The target is MtrB, the transcription attenuation protein of Bacillus subtilis. The site considered here consists mainly of β-strands and adjoining loops, and it carries both charged and hydrophobic side chains.

Target sequence: MNQKHSSDFVVIKAVEDGVNVIGLTRGTDTKFHHSEKLDKGEVIIAQFTEHTSAIKVRGEALIQTAYGEMKSEKK

The binder is an antibody Fv with this starting sequence: VH: QVQLQQSGPRLVRPSQTLSLTCAISGDSISNEFAAWSWIRQSPSRGLEWLGRTRYLYGWVNEYAVSVKSRITVNPDTSRNQFTLQLNSVTPEDTALYYCARAHDSPEFDGFDYWGQGTLVTVSS VL: QSALTQPASVSGSPGQSITISCTGTSSDVGRLRNVTWYQQHPDKAPKVLLYYHSKRPSGVSSRFSGSKSGNTASLTISGLQAEDQADYHCSSEVNNKIIVFGGGTKLTVL

Folding the sequences together gives this model.
């Protein structure tokens, strides 16, 4: 593993319609990179890369990380 | 109460740039739960989303594939407004142009406030 | 040319139920996401009837209901009334970036 964060990922399952998964580039300034809107029950595997170094989730979802599971709140 | 007020010319010659402005009152253009779009409507094509600008850790723009090479949407935070520039227009760009707010909240999603509409004719 | 297909027109009598369809394709453009339905009366801007396929905003009659199955979303209007005569548009998000509209459906109340 060349860089710890470059190979990490999270798994996000939407618990409601309209969950928005936002990929960001963190640095001196935080910049938007991409987003995905999920229907209820959809799953995305969000990989951290040099362009996607942070992920923001808006809406209720189950989020699995290497360090545990968490749940985001409803929109 | 949010209001969107449009301004700009109604007649544009072919090959020129169509420029419209949408002034916002009752909300901030930097509202992170909102996106600010241009939508046009014609009898032959119906409603057509053209593009948007939004503030989410900086300004983010997205454009419809059909106009991506010719369109720019710019926010102006000091005036709380945003603009449409559509380059190299043809008669096929003749339409009723709307600005609109797309709002995403726990109780709502969709275009909830629209400008009054500007009928733009592209003709020599 | 819209990426979403709606019937050009539908009609019904007062008190009846009608359904308007909105169909995407299985291609990258046509998969329906966050389907929103708009009602548009003449010379007015569109108004949201339903969002996220079937959710009603505050103030929208329960006579309007929606569903989605596969690449088709449906708007159903029950207890049809004269004021329901309008154009109806569906929209969807494509690739979570681009918004597309259907071609619109003119509803006539006979």

Residues are numbered sequentially along each chain, not by an antibody numbering scheme. All structures and binding outcomes here are computed, and none is measured. Each candidate is made from the best design so far, called the incumbent, and compared with it.

The first candidate carries light-chain N96→W in CDR-L3. The starting design has no reliable placement on the target, so the asparagine has no assignable contacts. Predicted binding moves in neither direction. The tryptophan variant is equally unsettled, and the starting design stays.

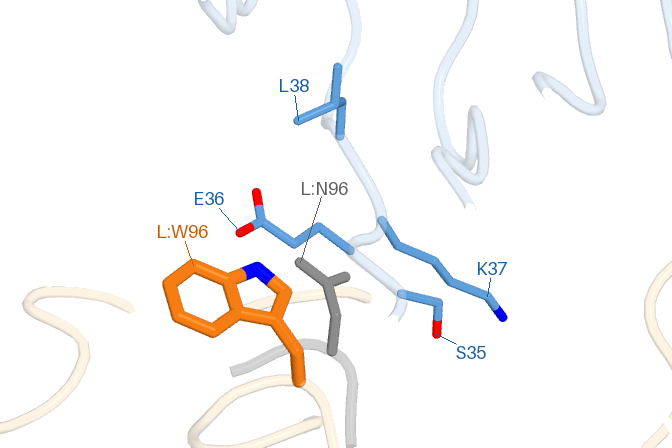
Light-chain N96→W is shown with the old side chain in gray, the new one in orange, and target S35, E36, K37 and L38 in blue. Here and below, any dashes link polar atoms that lie close in one sampled model; the text counts only contacts that most of the models share.

The next candidate combines heavy-chain F33→D/V60→G with light-chain N96→S, again at positions without assignable contacts. Modelled binding holds steady. These smaller side chains still yield no dependable pose, and the changes are dropped.

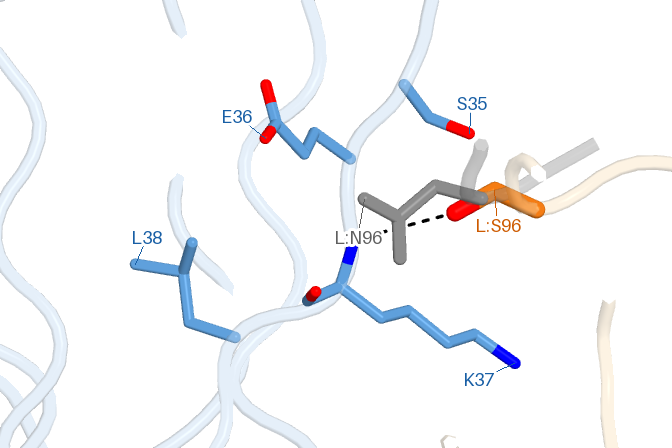
Light-chain N96→S is shown with target S35, E36, K37 and L38.

Heavy-chain H103→G and light-chain N34→L/K97→D alter CDR-H3, CDR-L1 and CDR-L3 of the same unplaced design. The interface is predicted to become stronger, and this candidate becomes the incumbent. A defined pose appears: light-chain L34 rests against target K37 and D39, with a hydrogen bond from its backbone to D39. Light-chain D97 hydrogen-bonds to target S35, and heavy-chain G103 grazes target K37. Leucine plausibly suits the hydrocarbon stem of that lysine, but the three changes share the credit.

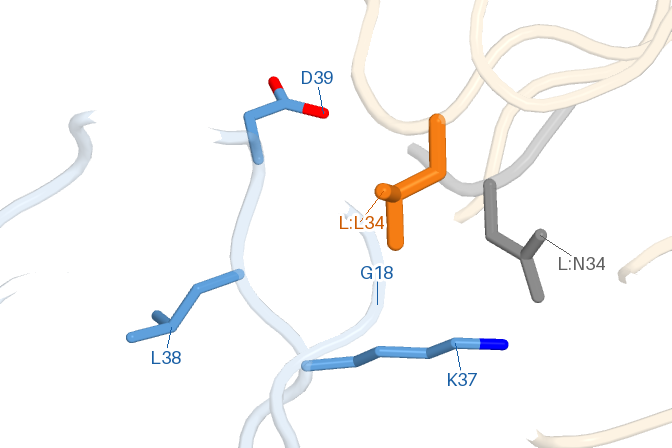
Light-chain N34→L is shown with target G18, K37, L38 and D39.

Heavy-chain F33→Q/Y57→W and light-chain Y52→R replace three aromatic residues. Heavy-chain F33 lies against target R58, heavy-chain Y57 meets target L24 and T30 and hydrogen-bonds to K56, and light-chain Y52 covers target D17 and G18. When these changes are introduced, predicted binding declines sharply. The defined pose is lost, suggesting that at least one of the original rings helps seat the antibody.

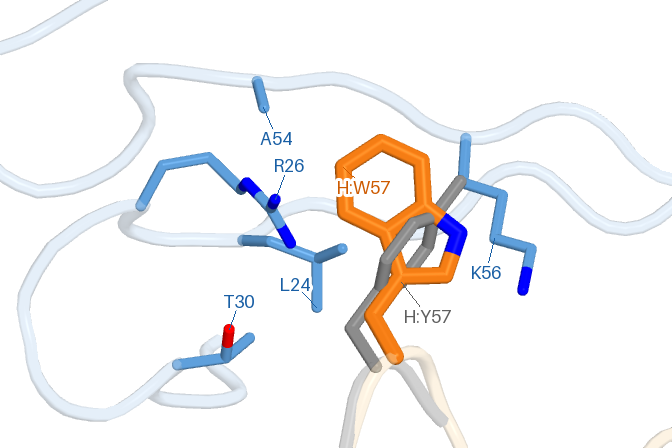
Heavy-chain Y57→W is shown with target L24, R26, T30, A54 and K56, the old binder superimposed on the new pose.

Heavy-chain P106→Y and light-chain H53→S/D97→R replace a proline touching target E16 and residues hydrogen-bonded to target D39 and S35, respectively. This variant is expected to bind less avidly than the incumbent. It too has no reliable placement, so contacts cannot identify the responsible change.

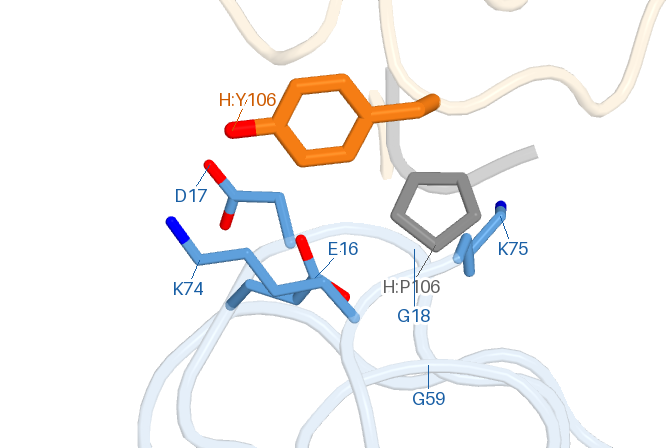
Heavy-chain P106→Y is shown with target E16, D17, G18, G59, K74 and K75.

Heavy-chain L56→F enlarges a CDR-H2 residue that lies against target I22 and F32. The predicted effect on binding is neutral, and leucine stays. Phenylalanine keeps both contacts and reaches target R58, so this hydrophobic patch appears to accept either side chain.

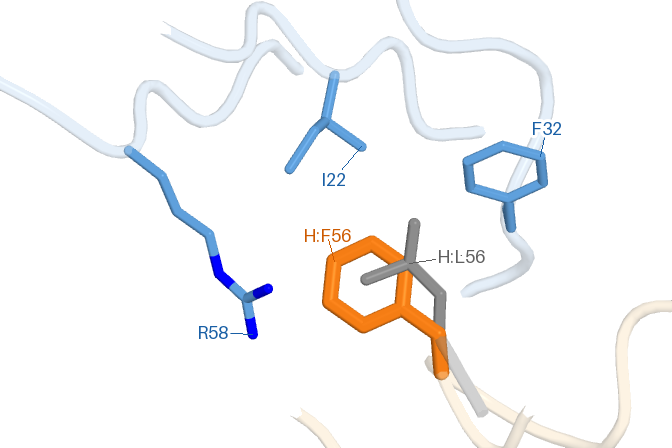
Heavy-chain L56→F is shown with target I22, F32 and R58.

In heavy-chain G103→Y/P106→R with light-chain D97→L, the old residues respectively graze target K37, touch E16 and hydrogen-bond to S35. Modelled binding probably deteriorates, and the incumbent stays. The tyrosine finds no lasting partner, the arginine bonds to the backbone of target K75, and the leucine only brushes target H34. Heavy-chain Y57 also loses its hydrogen bond to target K56. The new contacts may not repay those lost.

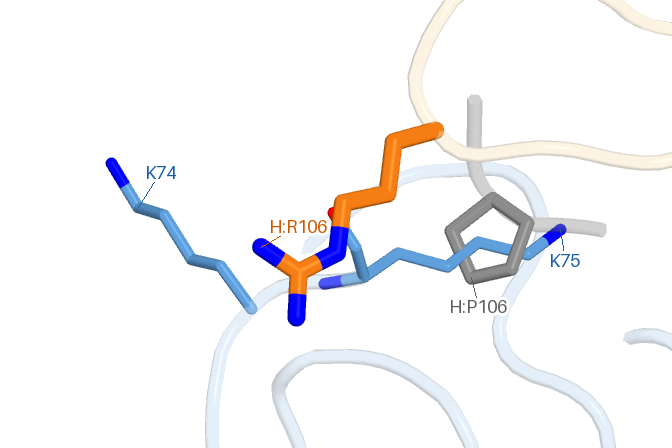
Heavy-chain P106→R is shown with target K74 and K75, the old binder superimposed on the new pose.

Heavy-chain E107→S accompanies light-chain R33→K/L34→F. The glutamate grazes target K75, the arginine pairs with target E42 and bonds to the K37 backbone, and the leucine rests on target K37 and D39. The predicted interface becomes neither stronger nor weaker, so none of this is kept. The serine bonds to the target K75 backbone, the lysine preserves the arginine's contacts and adds target E36, and the phenylalanine spans target K37, L38 and D39. Conserving positive charge and hydrophobic bulk in CDR-L1 may explain the tolerance.

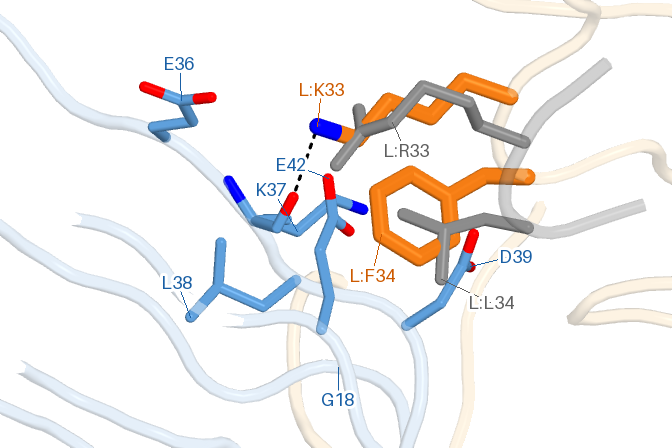
Light-chain R33→K/L34→F is shown with target G18, E36, K37, L38, D39 and E42.

Heavy-chain S30→T/A35→L and light-chain E93→Y alter two CDR-H1 residues with no persistent target contact and a CDR-L3 glutamate that scarcely reaches target K37. With these changes, predicted binding improves greatly, and all three enter the incumbent. Light-chain Y93 both lies against target K37 and hydrogen-bonds to it, as a ring bearing a hydroxyl can. Light-chain R31 also gains a salt bridge to target E42. The tyrosine offers the most visible explanation, but the heavy-chain changes, though still off the target, could help by shaping their loop.

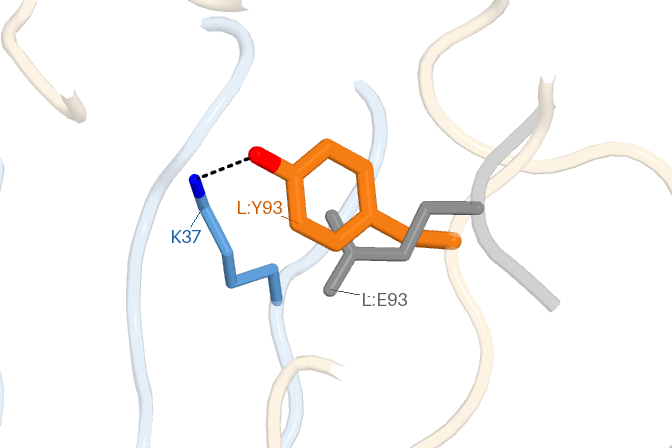
Light-chain E93→Y is shown with target K37.

Light-chain L34→I replaces a leucine that now touches target D17, G18, K37, L38 and D39. The variant is expected to bind less avidly than the incumbent. Isoleucine retains only the packing against D39 and loses the backbone hydrogen bond to it. Because the two side chains are isomers, shape is the likely cause: branching next to the backbone may fit poorly here, whereas leucine and the tolerated phenylalanine branch farther out.

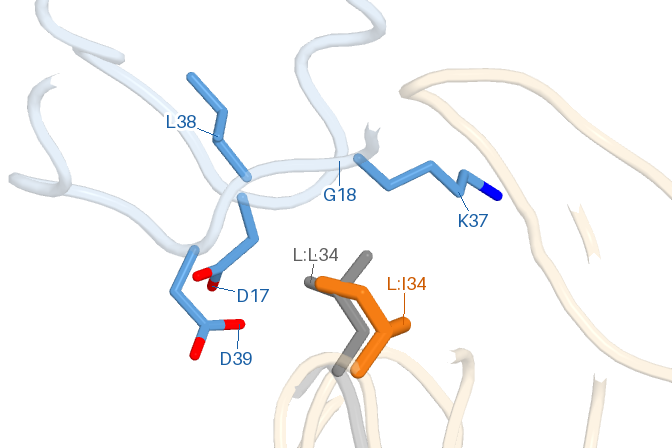
Light-chain L34→I is shown with target D17, G18, K37, L38 and D39.

Light-chain G30→K adds a side chain at a CDR-L1 position with no lasting target contact. Predicted binding moves slightly upward, and the change is carried forward. The lysine makes no steady contact either. Elsewhere, heavy-chain L56 regains target I22 and heavy-chain D104 bonds to target N20, while some other contacts lapse. The benefit may be indirect, through loop shape or overall charge, but the contacts do not settle it.

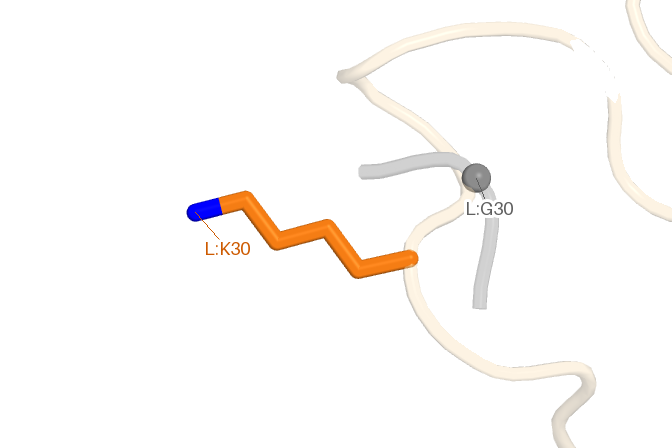
Light-chain G30→K is shown with the old binder superimposed on the new pose and no target residue near enough to draw.

Heavy-chain R54→Y joins light-chain H53→N/Y93→V. The arginine sits near the like-charged target R58, the histidine hydrogen-bonds to target D39, and the old tyrosine lies on target K37 and bonds to the backbone at S35 and K37. Modelled binding deteriorates. Heavy-chain Y54 only brushes target F32 and S35, and light-chain N53 bonds to target D17 and D39, but light-chain V93 has no stable contact. Losing the light-chain tyrosine plausibly outweighs any relief of charge repulsion.

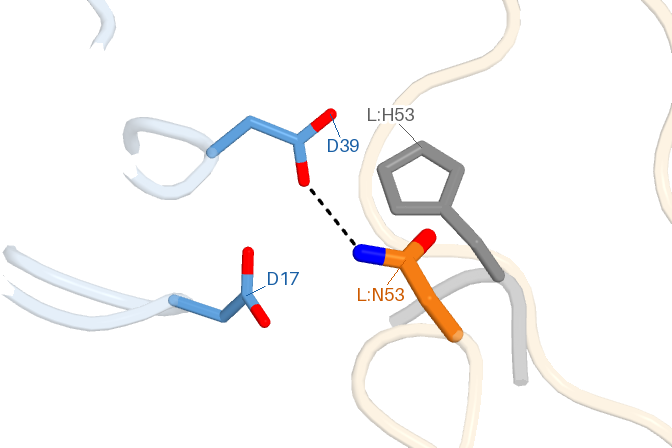
Light-chain H53→N is shown with target D17 and D39.

Heavy-chain P106→T and light-chain L34→Q/Y93→I replace a proline skimming the target around E16 and G59, and two residues that press against target K37. The interface is predicted to become weaker. The threonine touches target E16 and G18 and bonds to K74, and the glutamine bonds to target K37 and D39. The isoleucine, like valine before it, finds no steady partner. Added hydrogen bonds apparently do not compensate for losing the tyrosine, the leucine or both.

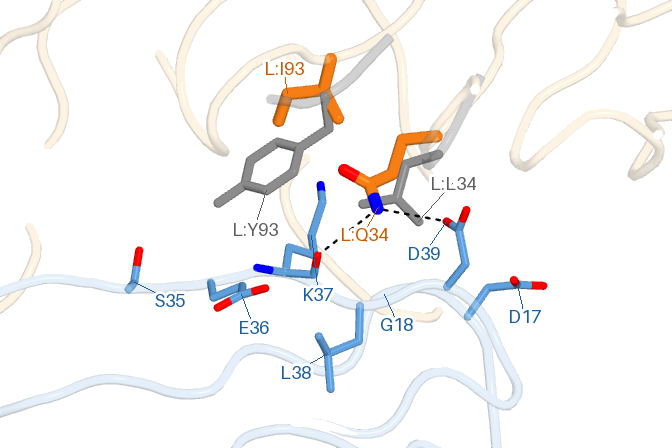
Light-chain L34→Q/Y93→I is shown with target D17, G18 and S35 through D39.

Heavy-chain L56→I/S105→T comes with light-chain N96→S. The leucine contacts target I22, F32 and R58, the old serine grazes target K37, and the asparagine lies against target H34 and bonds to the S35 backbone. With these changes, computed binding declines. The isoleucine keeps only F32, the threonine remains peripheral, and the new serine retains hydrogen bonding to S35 but loses H34. Reduced packing in either chain could be responsible.

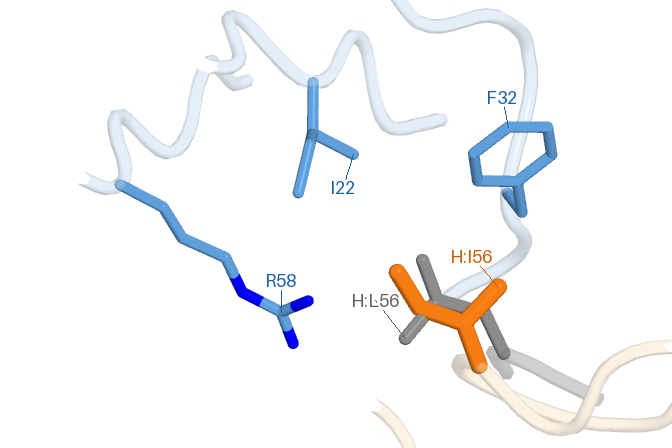
Heavy-chain L56→I is shown with target I22, F32 and R58.

Heavy-chain V60→W enlarges a CDR-H2 residue resting on target F32. This variant is expected to bind less avidly than the incumbent. Tryptophan still touches F32, but heavy-chain L56 loses target I22, and heavy-chain Y57 loses target K31 and F32. The large ring seems to displace its neighbors without reaching anything new.

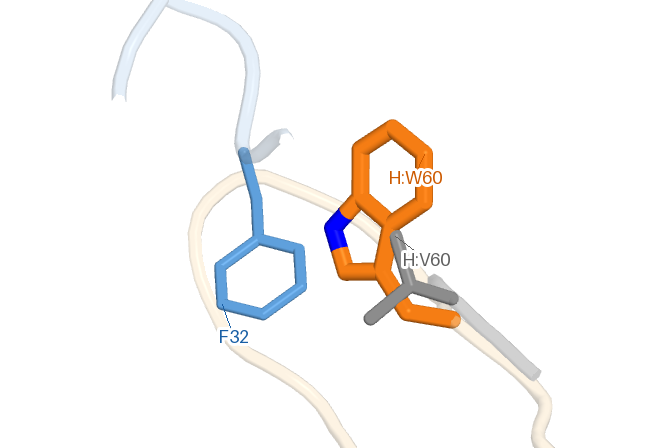
Heavy-chain V60→W is shown with target F32.

Heavy-chain Y57→W is combined with light-chain Y52→K/N96→S. The old residues contact, respectively, target L24 and T30 through F32, target D17 and G18, and target H34 and S35. Predicted binding moves downward. The tryptophan extends its reach to target I22 and K56, but the lysine and serine keep only glancing contacts with D17 and S35. Heavy-chain D109 also loses its salt bridge to target K37. These losses probably outweigh the broader packing of the ring.

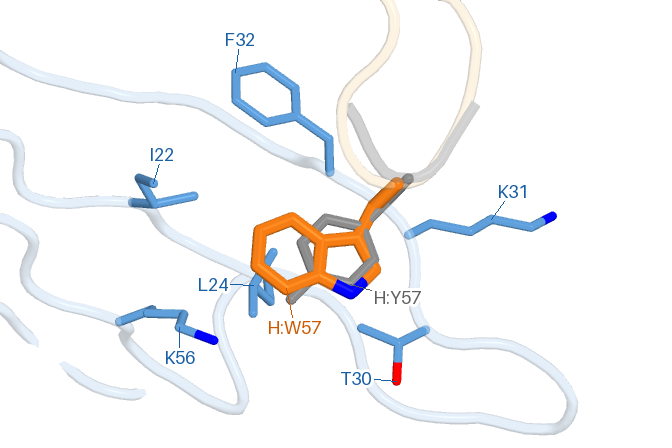
Heavy-chain Y57→W is shown with target I22, L24, T30, K31, F32 and K56.

Heavy-chain Y57→D/V60→Q and light-chain L34→N replace two residues on the patch around target F32 and the leucine spanning target K37 through D39. Modelled binding deteriorates. The aspartate forms salt bridges with target R26 and K56, and the glutamine bonds to the target backbone at T30 and F32, while the asparagine makes only faint contact. Polar groups pay a price for shedding water, which may make them poor substitutes for hydrophobic packing here.

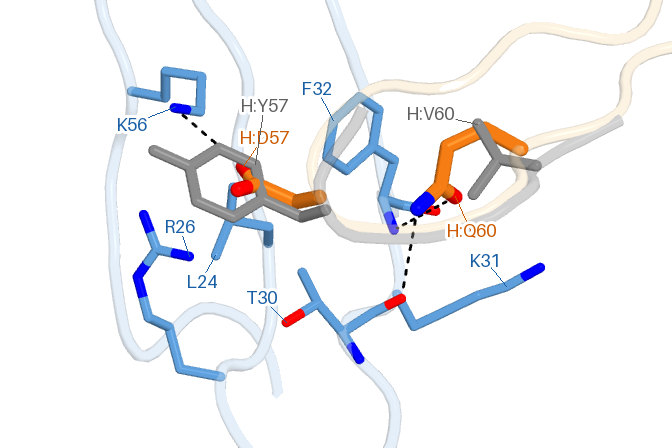
Heavy-chain Y57→D/V60→Q is shown with target L24, R26, T30, K31, F32 and K56, the old binder superimposed on the new pose.

Heavy-chain Y57→E and light-chain L34→N/I98→Y replace the tyrosine beside target L24 and F32, the leucine over target K37 through D39, and an isoleucine with no lasting contact. The interface is predicted to become much weaker. The glutamate touches target L24 and pairs with R26 and K56, the asparagine keeps only its backbone bond to target D39, and the new tyrosine finds no partner. Heavy-chain L56 and V60 both lose target F32. Eroded packing in both chains is a likely cause, though no single change is isolated.

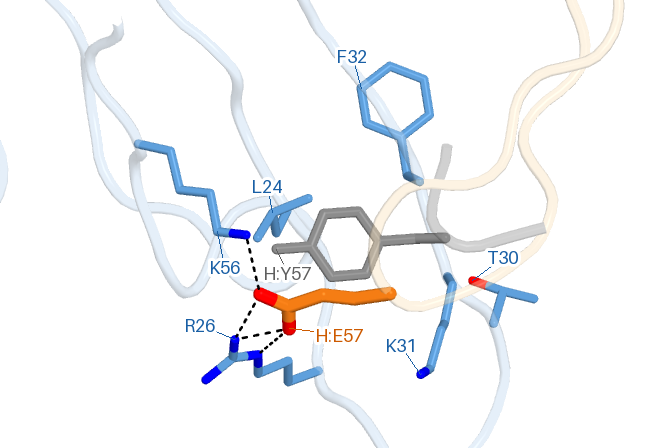
Heavy-chain Y57→E is shown with target L24, R26, T30, K31, F32 and K56.

The best design overall carries heavy-chain S30→T/A35→L/H103→G and light-chain G30→K/N34→L/E93→Y/K97→D. It is predicted to bind far better than the starting design, with moderate confidence in the modelled interface.

Final sequence: VH: QVQLQQSGPRLVRPSQTLSLTCAISGDSITNEFALWSWIRQSPSRGLEWLGRTRYLYGWVNEYAVSVKSRITVNPDTSRNQFTLQLNSVTPEDTALYYCARAGDSPEFDGFDYWGQGTLVTVSS VL: QSALTQPASVSGSPGQSITISCTGTSSDVKRLRLVTWYQQHPDKAPKVLLYYHSKRPSGVSSRFSGSKSGNTASLTISGLQAEDQADYHCSSYVNNDIIVFGGGTKLTVL

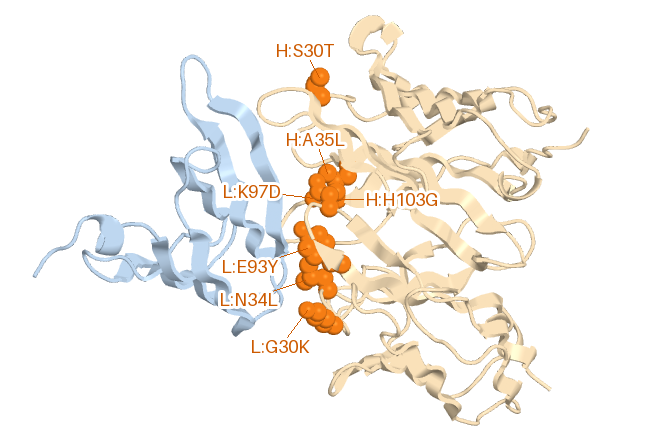
The whole final complex is shown with the target in pale blue, the binder in pale orange, and side chains that differ from the start as orange spheres.

The predictions favor a binder that packs closely along target H34 through D39. Light-chain position 34 suits leucine, with phenylalanine apparently tolerated. Light-chain Y93 supplies a ring against target K37, and both it and light-chain N96 hydrogen-bond to the target backbone. Complementary charges surround these contacts: heavy-chain D104 and D109 pair with target K37, while light-chain R31, R33 and K68 meet the acidic group of target E36, D39 and E42. Beside them, light-chain Y52 covers target D17 and G18.

On the hydrophobic patch of target I22, L24 and F32, the predictions favor leucine or phenylalanine at heavy-chain 56, tyrosine at 57 and the compact valine at 60, with heavy-chain E32 and F33 engaging target R58 nearby. The clearest things to avoid, each tested alone, are isoleucine at light-chain 34 and tryptophan at heavy-chain 60. Combined changes also argue, less directly, against polar residues at light-chain 34, valine or isoleucine at light-chain 93, basic residues at light-chain 52 and acidic residues at heavy-chain 57. On this surface, giving up packing for extra hydrogen bonds or salt bridges tends to lower predicted binding.